Researcher: The target is a DUF4440 domain-containing protein from Chromadorea: MSGLEQEIKNRQVELAKPFNAGNAAGVAEFYDPDCTMISASGKLVKGREGVEEVYQEYLDGGVMNSKNTTEEVNGSSDWAFERGNYQMEIDRGTVGGGYLLVWKKVNGTWLIHNECFTAPSPASG

The starting nanobody, numbered sequentially rather than by an antibody scheme, is: QVQLVESGGGLVQAGGSLRLACIASGRDFSLYAMAWFRQAPGKEREFVAAILFNGGKTYYGESVKGRFTISRDNAKNTVYLQMNRLKPEDTAVYFCAAEILGFLRSLERGNAEFWGQGTQVTVSS

Modelled complex:
């Protein structure tokens, strides 16, 4: 496992903590202020305020126990991409999909600059 | 893919009540945020109400707040709009709309992926 991969995985572990504690504002702190998220429906969400709103609505909708599993990390200088799979628990069980994140290192800290994830589907059972 | 069918429209006297239903067909409808819109002849489509997946949070347009209630029954793949104290100004075709993992502000702006054909509500004075 490369040092870059371990750094990104560590950020994912730290990001999961505010999400699983129901703290949408804490999740948004892991995003670059100029970030863009492409939602499951393909709509653009911009900035930390937009990200916080999305996560707060997911939490209000009963999403819990979110987990991201990193599959690939590579990058150069202050930029990295991460591809992986997400899972989350909802009332009816576990759903998940794929994601691609672009991380930007800002003042020594990796922040999410771009996020895209596929629409969720039921986990194989 | 989601297919939405509205029902429950009709003619009612001012001050009366109606309950609209929107039955969705598709895989896991519990993952969809749902909204009602309405459109009177010659007017732009107006946001009425939205509800998050699993029913955790609702949002209402100002003209209906306190009179209309959105709810959902995920076991029946159905979203409802209870309309009380109806006014002639509520006369419109009412449309159901859906967005996977949608957030309320996106739905309010009309960014839904799927739309029903609508059901007519006519309120006589």
């Amino acid at each position: 496992m490369s040092g870059l991969e371990q750094e990104i995985k560590n950020r994912q572990v730290e990001l999961a903590k505010p999400f699983n504690a129901g703290n949408a504002a804490g999740v948004a702190e892991f995003y670059d202020p100029d970030c863009t998220m492409i939602s499951a429906s393909g709509k653009l969400v911009k900035g930390r305020e937009g990200v916080e709103e999305v996560y707060q609505e997911y939490l209000d909708g009963g999403v819990m126990n979110s987990k991201n599993t990193t599959e690939e990390v590579n990058g150069s200088s202050d930029w990295a991409f991460e591809r992986g799979n997400y899972q989350m628990e909802i009332d009816r069980g576990t759903v998940g999909g794929g994601y691609l994140l672009v991380w930007k290192k800002v003042n020594g800290t990796w922040l999410i600059h771009n996020e895209c994830f596929t629409a969720p589907s039921p986990a194989s059972g | 893919q989601v297919q939405l069918v509205e029902s429950g429209g009709g003619l009612v006297q001012a001050g009366g009540s109606l309950r609209l239903a929107c039955i969705a067909s598709g895989r896991d409808f519990s993952l969809y945020a749902m909204a009602w819109f309405r459109q009177a002849p010659g007017k732009e489509r107006e946001f009425v109400a939205a509800i998050l997946f699993n029913g955790g949070k609702t949002y209402y347009g100002e003209s209906v707040k306190g009179r209309f209630t959105i709810s959902r029954d995920n076991a029946k793949n159905t979203v409802y709009l209870q309309m009380n104290r109806l006014k002639p100004e509520d006369t419109a075709v009412y449309f159901c709309a859906a967005e996977i993992l949608g957030f309320l502000r996106s739905l309010e702006r009309g960014n839904a992926e799927f739309w029903g054909q609508g059901t007519q509500v006519t309120v006589s004075s």

How does it sit?

Modeller: Its CDR3 lies across the target's A40–S41 loop, nearby strands and the helix carrying E53, E57 and Y58. CDR2 meets that helix's end around D60 and G61, while CDR1 touches the target's R92 and P120. Every structure and outcome here is a computed prediction, plausible but untested.

Researcher: Do L31F and F103S together improve affinity?

Modeller: No, predicted affinity drops. The binder's L31 originally touches the target's P120, and F103 rests against its V45, V54 and E57. The variant has no reliable pose to inspect. Serine may leave that largely hydrophobic patch uncovered, but either mutation could be responsible.

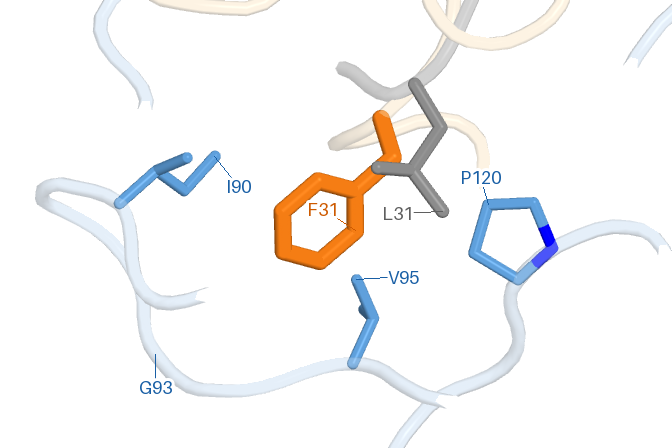
L31F near the target's I90, V95 and P120, with the old side chain gray, the new one orange and target residues blue. Throughout, dashed lines are the polar contacts of just the one model drawn; the text counts only contacts that most of the models share.

Researcher: Would swapping the starting design for the F53Y, R105Y variant help?

Modeller: No, it's a predicted setback, and the pose shifts. The binder's Y53 hydrogen-bonds to the target's G61 backbone and meets I90 and R92, giving up phenylalanine's packing on Y58 and V63. Y105 contacts the target's E57 but lacks arginine's salt bridge to E53. The new contacts apparently don't repay those losses.

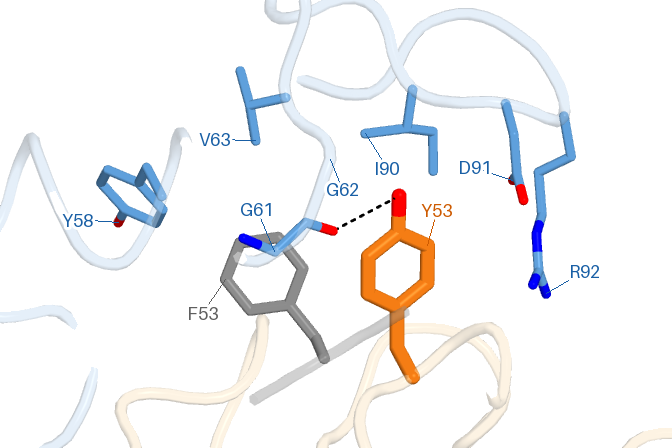
F53Y among the target's Y58, G61, I90 and R92.

Researcher: Claim: the L31F, I100L variant binds about as well as the start. True or false?

Modeller: False; it is predicted to bind worse. The binder's I100 starts between the target's A40, S41, A119 and P120, where leucine's different branching might fit poorly. With no dependable pose, I can't separate that from L31F.

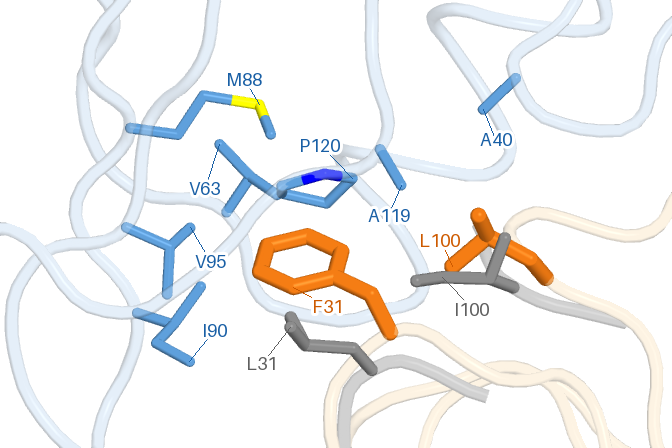
I100L and L31F with the target's A40, I90, V95 and P120.

Researcher: Does I100L raise affinity when paired with K57S?

Modeller: No, modelled affinity falls, again without a trustworthy pose. Serine cannot keep the salt bridge from the binder's K57 to the target's D60. Both designs containing I100L fare badly, which casts suspicion on it without isolating it.

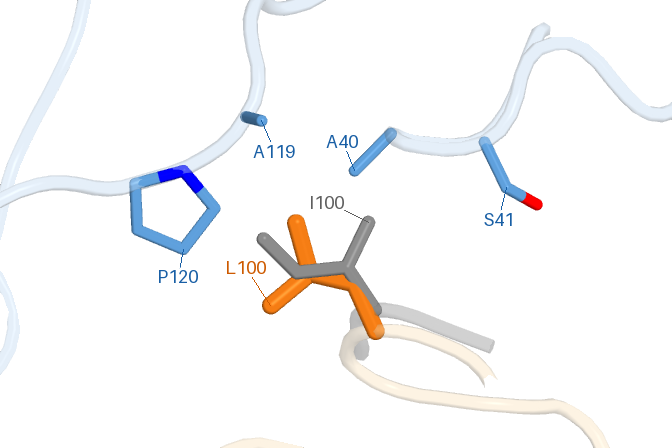
I100L beside the target's A40, S41, A119 and P120.

Researcher: Would L31M, L52I and E113D make a better binder?

Modeller: No, the prediction is a lateral change, so the start stays. The binder's residue 31 trades the target's P120 for I90, another nonpolar partner. I52 keeps the target's D60 and G61 but loses E57, and the shorter D113 only grazes its S41. These conservative changes seem tolerated, or cancel out.

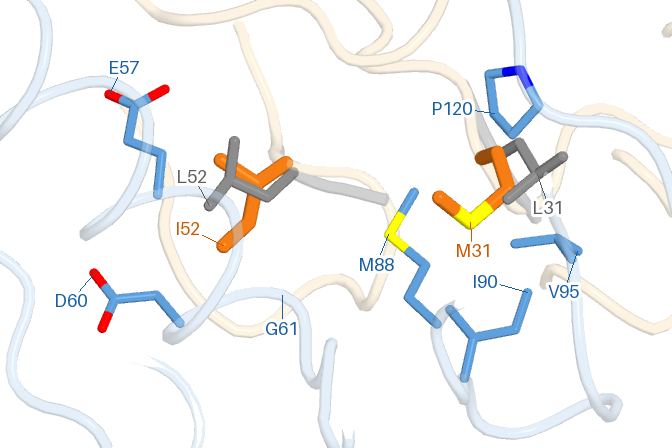
L31M and L52I near the target's D60, G61, I90 and P120.

Researcher: Claim: L52I with F53W leaves binding about equal. True or false?

Modeller: False; the variant is predicted to bind better. The binder's I52 keeps leucine's partners. W53 retains the target's Y58 and G61, exchanges V63 for E57, and hydrogen-bonds to the G61 backbone. Tryptophan's broad ring and NH donor plausibly suit this helix end, though the binder's D28 also gains a salt bridge to the target's R92. Both mutations carry forward as the best design so far.

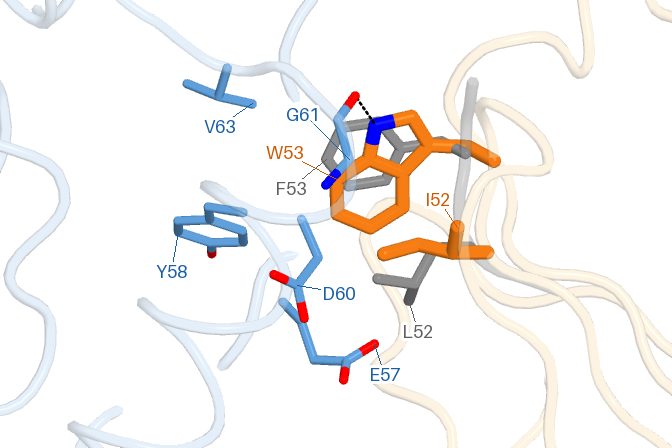
F53W and L52I against the target's E57, Y58, D60 and G61.

Researcher: Do I100Y and F103L improve affinity further?

Modeller: No, computed affinity drops. The binder's Y100 leaves the target's A40, S41 and P120 for P122, and neighbouring E99 loses its hydrogen bond to the target's S41. L103 stays on the target's helix, exchanging E53 for Y58. Tyrosine may be too bulky beside the loop.

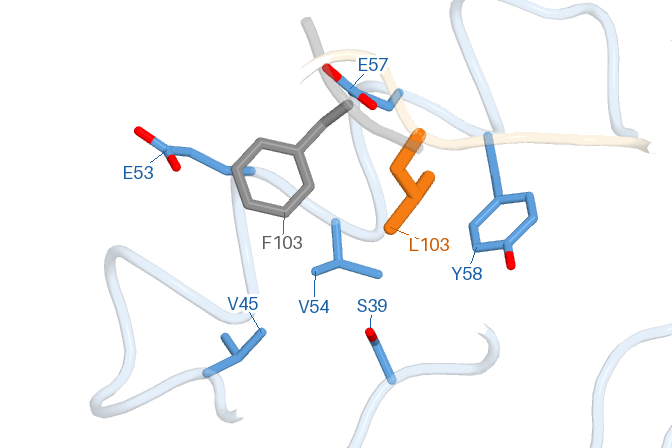
F103L beside the target's E53, V54, E57 and Y58.

Researcher: Would replacing the best design so far with its W53F, N54S, E113Q variant help?

Modeller: No, that's a modelled setback. The binder's F53 touches only the target's V63, losing tryptophan's helix packing and hydrogen bond. S54 bonds to the target's G61 backbone but, unlike asparagine, not to D60's. Q113 still meets its S41. The smaller ring is a likely, though unisolated, cause.

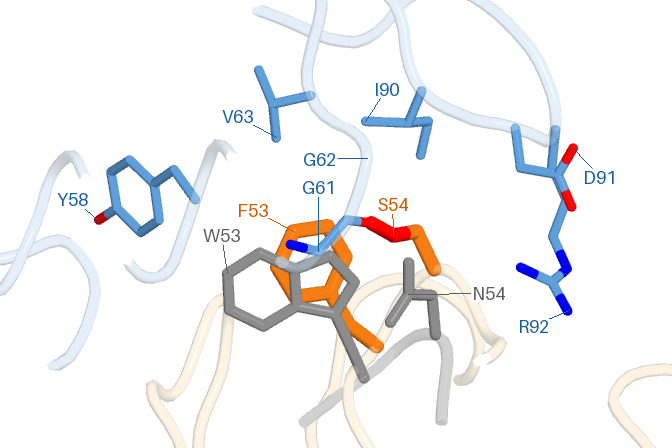
W53F and N54S near the target's Y58, G61 and V63.

Researcher: Claim: adding I100E, L101M and A112G makes little difference. True or false?

Modeller: False; predicted binding is far better. The binder's E100 hydrogen-bonds to the backbone of the target's A40 and S41, which isoleucine's side chain cannot do. M101 keeps the target's Y58 and P120 while releasing A40, and G112 brushes its K43, where alanine had no steady contact. The binder's G102 also gains a backbone hydrogen bond to the target's E57, and F103 reaches its M37. A polar anchor and added flexibility may seat CDR3 better. The mutations share the credit and are all kept.

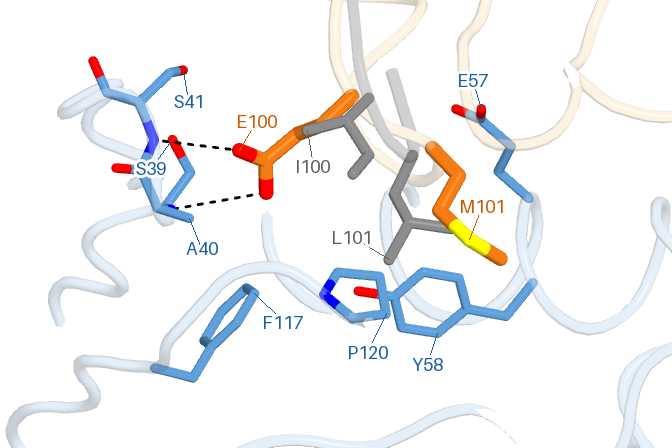
I100E and L101M with the target's A40, S41, Y58 and P120.

Researcher: Does affinity rise with S30D, I52Q and N54S?

Modeller: No, it is predicted to drop sharply. The binder's D30 turns a hydrogen bond with the target's R92 into a salt bridge. But Q52 replaces packing on the target's E57 and D60 with a hydrogen bond to the E57 backbone, and S54 scarcely reaches G61. The binder's E99 also loses its salt bridge to the target's K43. Position 52 may need nonpolar bulk more than a hydrogen bond.

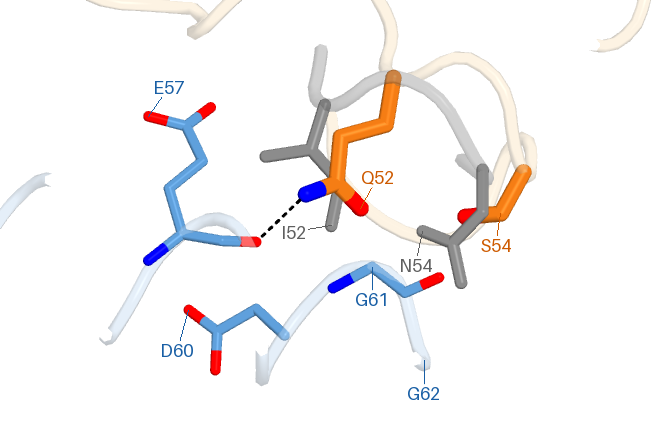
I52Q and N54S by the target's E57, D60 and G61.

Researcher: Would the E100P, N111G variant be a better choice?

Modeller: No, it's an expected setback. The binder's P100 touches the target's A119 but cannot make glutamate's hydrogen bonds to the A40–S41 backbone. G111 loses asparagine's packing and backbone hydrogen bond with the target's K43. Both changes probably loosen CDR3's hold.

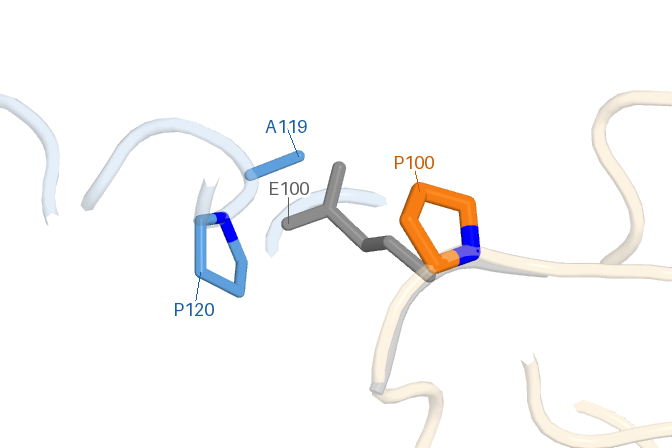
E100P near the target's A119 and P120, with the old binder laid onto the new pose.

Researcher: Claim: S30R with E113D binds about like the best design so far. True or false?

Modeller: False; it is computed to bind far worse. The binder's D113 goes from packing on the target's S41 to hydrogen-bonding it and forming a salt bridge with K43. However, R30 lies against the target's R92 without serine's hydrogen bond, and the binder's D28 loses its salt bridge there. Repulsion between the arginines is a plausible cause, especially as E113D appeared earlier in a neutral design.

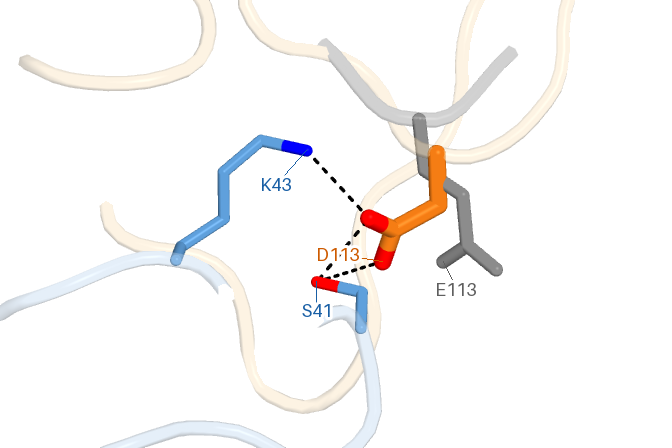
E113D beside the target's S41 and K43.

Researcher: Do N54S and N111D improve affinity?

Modeller: Yes, predicted affinity improves, and both are kept. The binder's S54 and D111 still rest on the target's G61 and K43 respectively, though each loses a hydrogen bond, while the binder's S106 newly meets K43. Those contacts hardly explain the gain; aspartate's charge near the lysine may help. N54S also appeared in losing designs, so its own effect remains unclear.

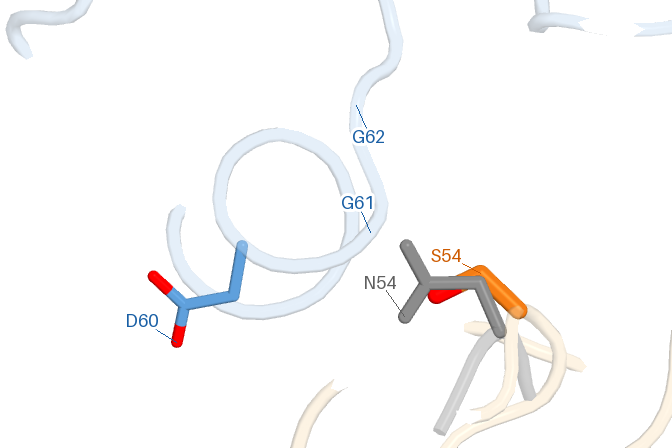
N54S next to the target's D60, G61 and G62.

Researcher: Would switching to the F103P, L104F variant help?

Modeller: No, it's a large predicted setback. The binder's F103 now spans the target's M37, S39, V45, V54 and F117, whereas proline reaches only V54. F104 packs on the target's E57, but the binder's backbone hydrogen bonds to E57 from residues 102 to 104 disappear. Proline, lacking both the aromatic ring and a backbone NH, probably disrupts the packing and bonding together.

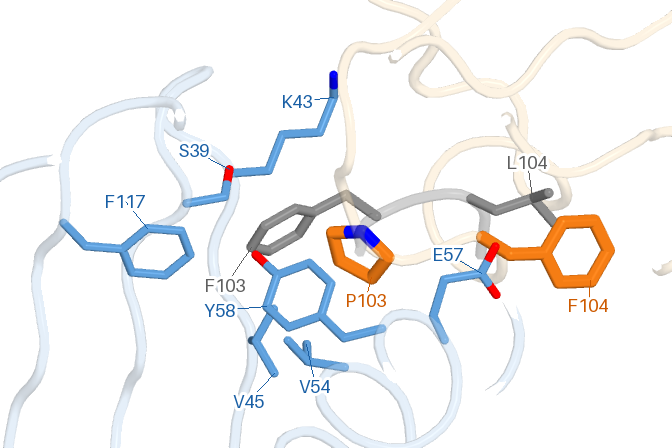
F103P and L104F among the target's V45, V54, E57 and F117.

Researcher: Claim: S30T, F103L and G112R leave binding about the same. True or false?

Modeller: False; modelled binding is far worse. The binder's T30 still hydrogen-bonds to the target's R92, and R112, like glycine, barely reaches its K43. L103 abandons phenylalanine's pocket and the backbone bond to the target's E57, touching only K43. The vacated pocket seems the likeliest cause, although arginine also brings positive charge near that lysine.

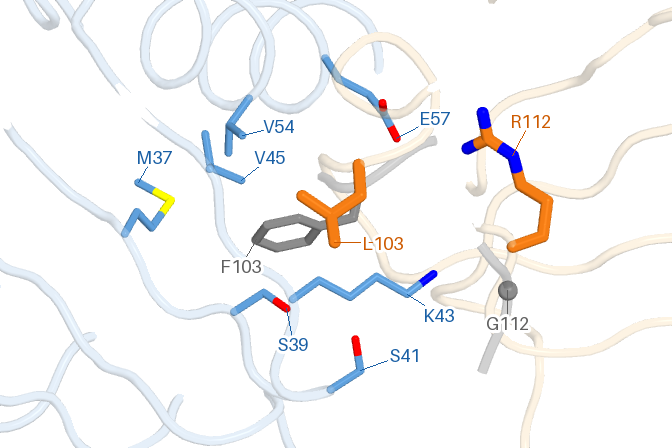
F103L and G112R with the target's M37, K43, V45 and V54.

Researcher: Do L31Q and M101N increase affinity?

Modeller: No, predicted affinity falls steeply, and no credible pose emerges. In the best design so far, the binder's L31 rests on the target's V95, and M101 on its Y58, M88 and P120. Polar amides probably suit these greasy surfaces poorly, though I can't divide the blame.

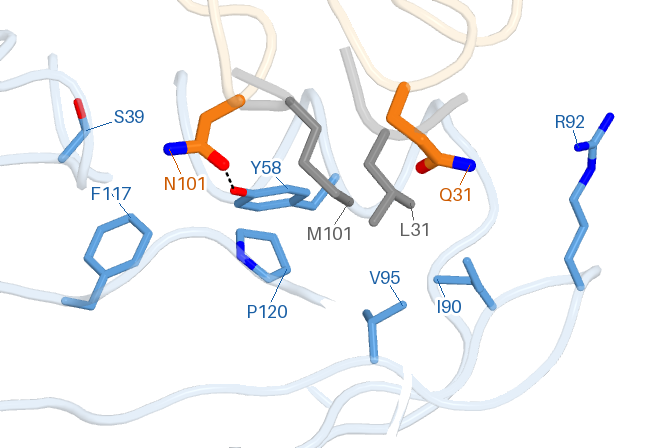
M101N and L31Q near the target's Y58, V95 and P120.

Researcher: Which design is best overall?

Modeller: The one carrying L52I, F53W, N54S, I100E, L101M, N111D and A112G. It is predicted to bind far better than the start, with a confidently modelled interface: QVQLVESGGGLVQAGGSLRLACIASGRDFSLYAMAWFRQAPGKEREFVAAIIWSGGKTYYGESVKGRFTISRDNAKNTVYLQMNRLKPEDTAVYFCAAEEMGFLRSLERGDGEFWGQGTQVTVSS

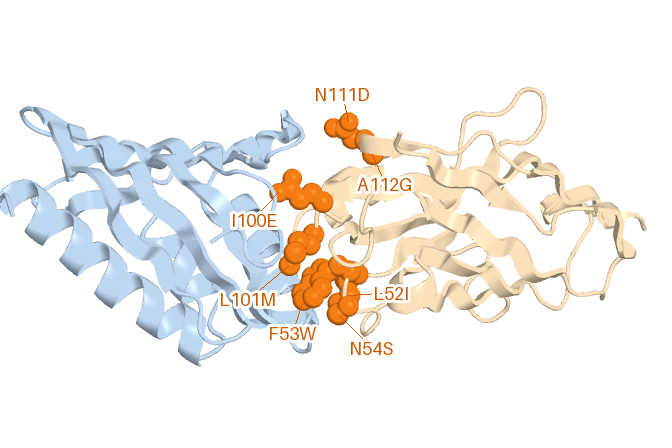
The whole final complex, with the target pale blue, the binder pale orange and side chains that differ from the start as orange spheres.

Researcher: What does this target want from a binder?

Modeller: Mutations came in groups, so preferences at single positions are inferences. The predictions favor a hydrophobic centre: the binder's F103 in the pocket around the target's M37, V45, V54 and F117, and M101 against its Y58, M88 and P120. The binder's backbone from 102 to 104 should stay free to hydrogen-bond with the target's E57.

Around that centre, they favor glutamate at binder position 100 for the target's A40 backbone, acidic residues at 99 and 111 near its K43, and glycine at 112. At the target's helix end, the binder does best with an aliphatic residue at 52, tryptophan at 53 and lysine at 57 opposite the target's D60. In CDR1, S30 suits the target's R92, and L31 its V95.

They disfavor replacing the binder's F103, polar amides at 31, 52 or 101, phenylalanine at 31, leucine, tyrosine or proline at 100, and arginine facing the target's R92. An added salt bridge or hydrogen bond is no assurance of better predicted binding when established contacts are lost.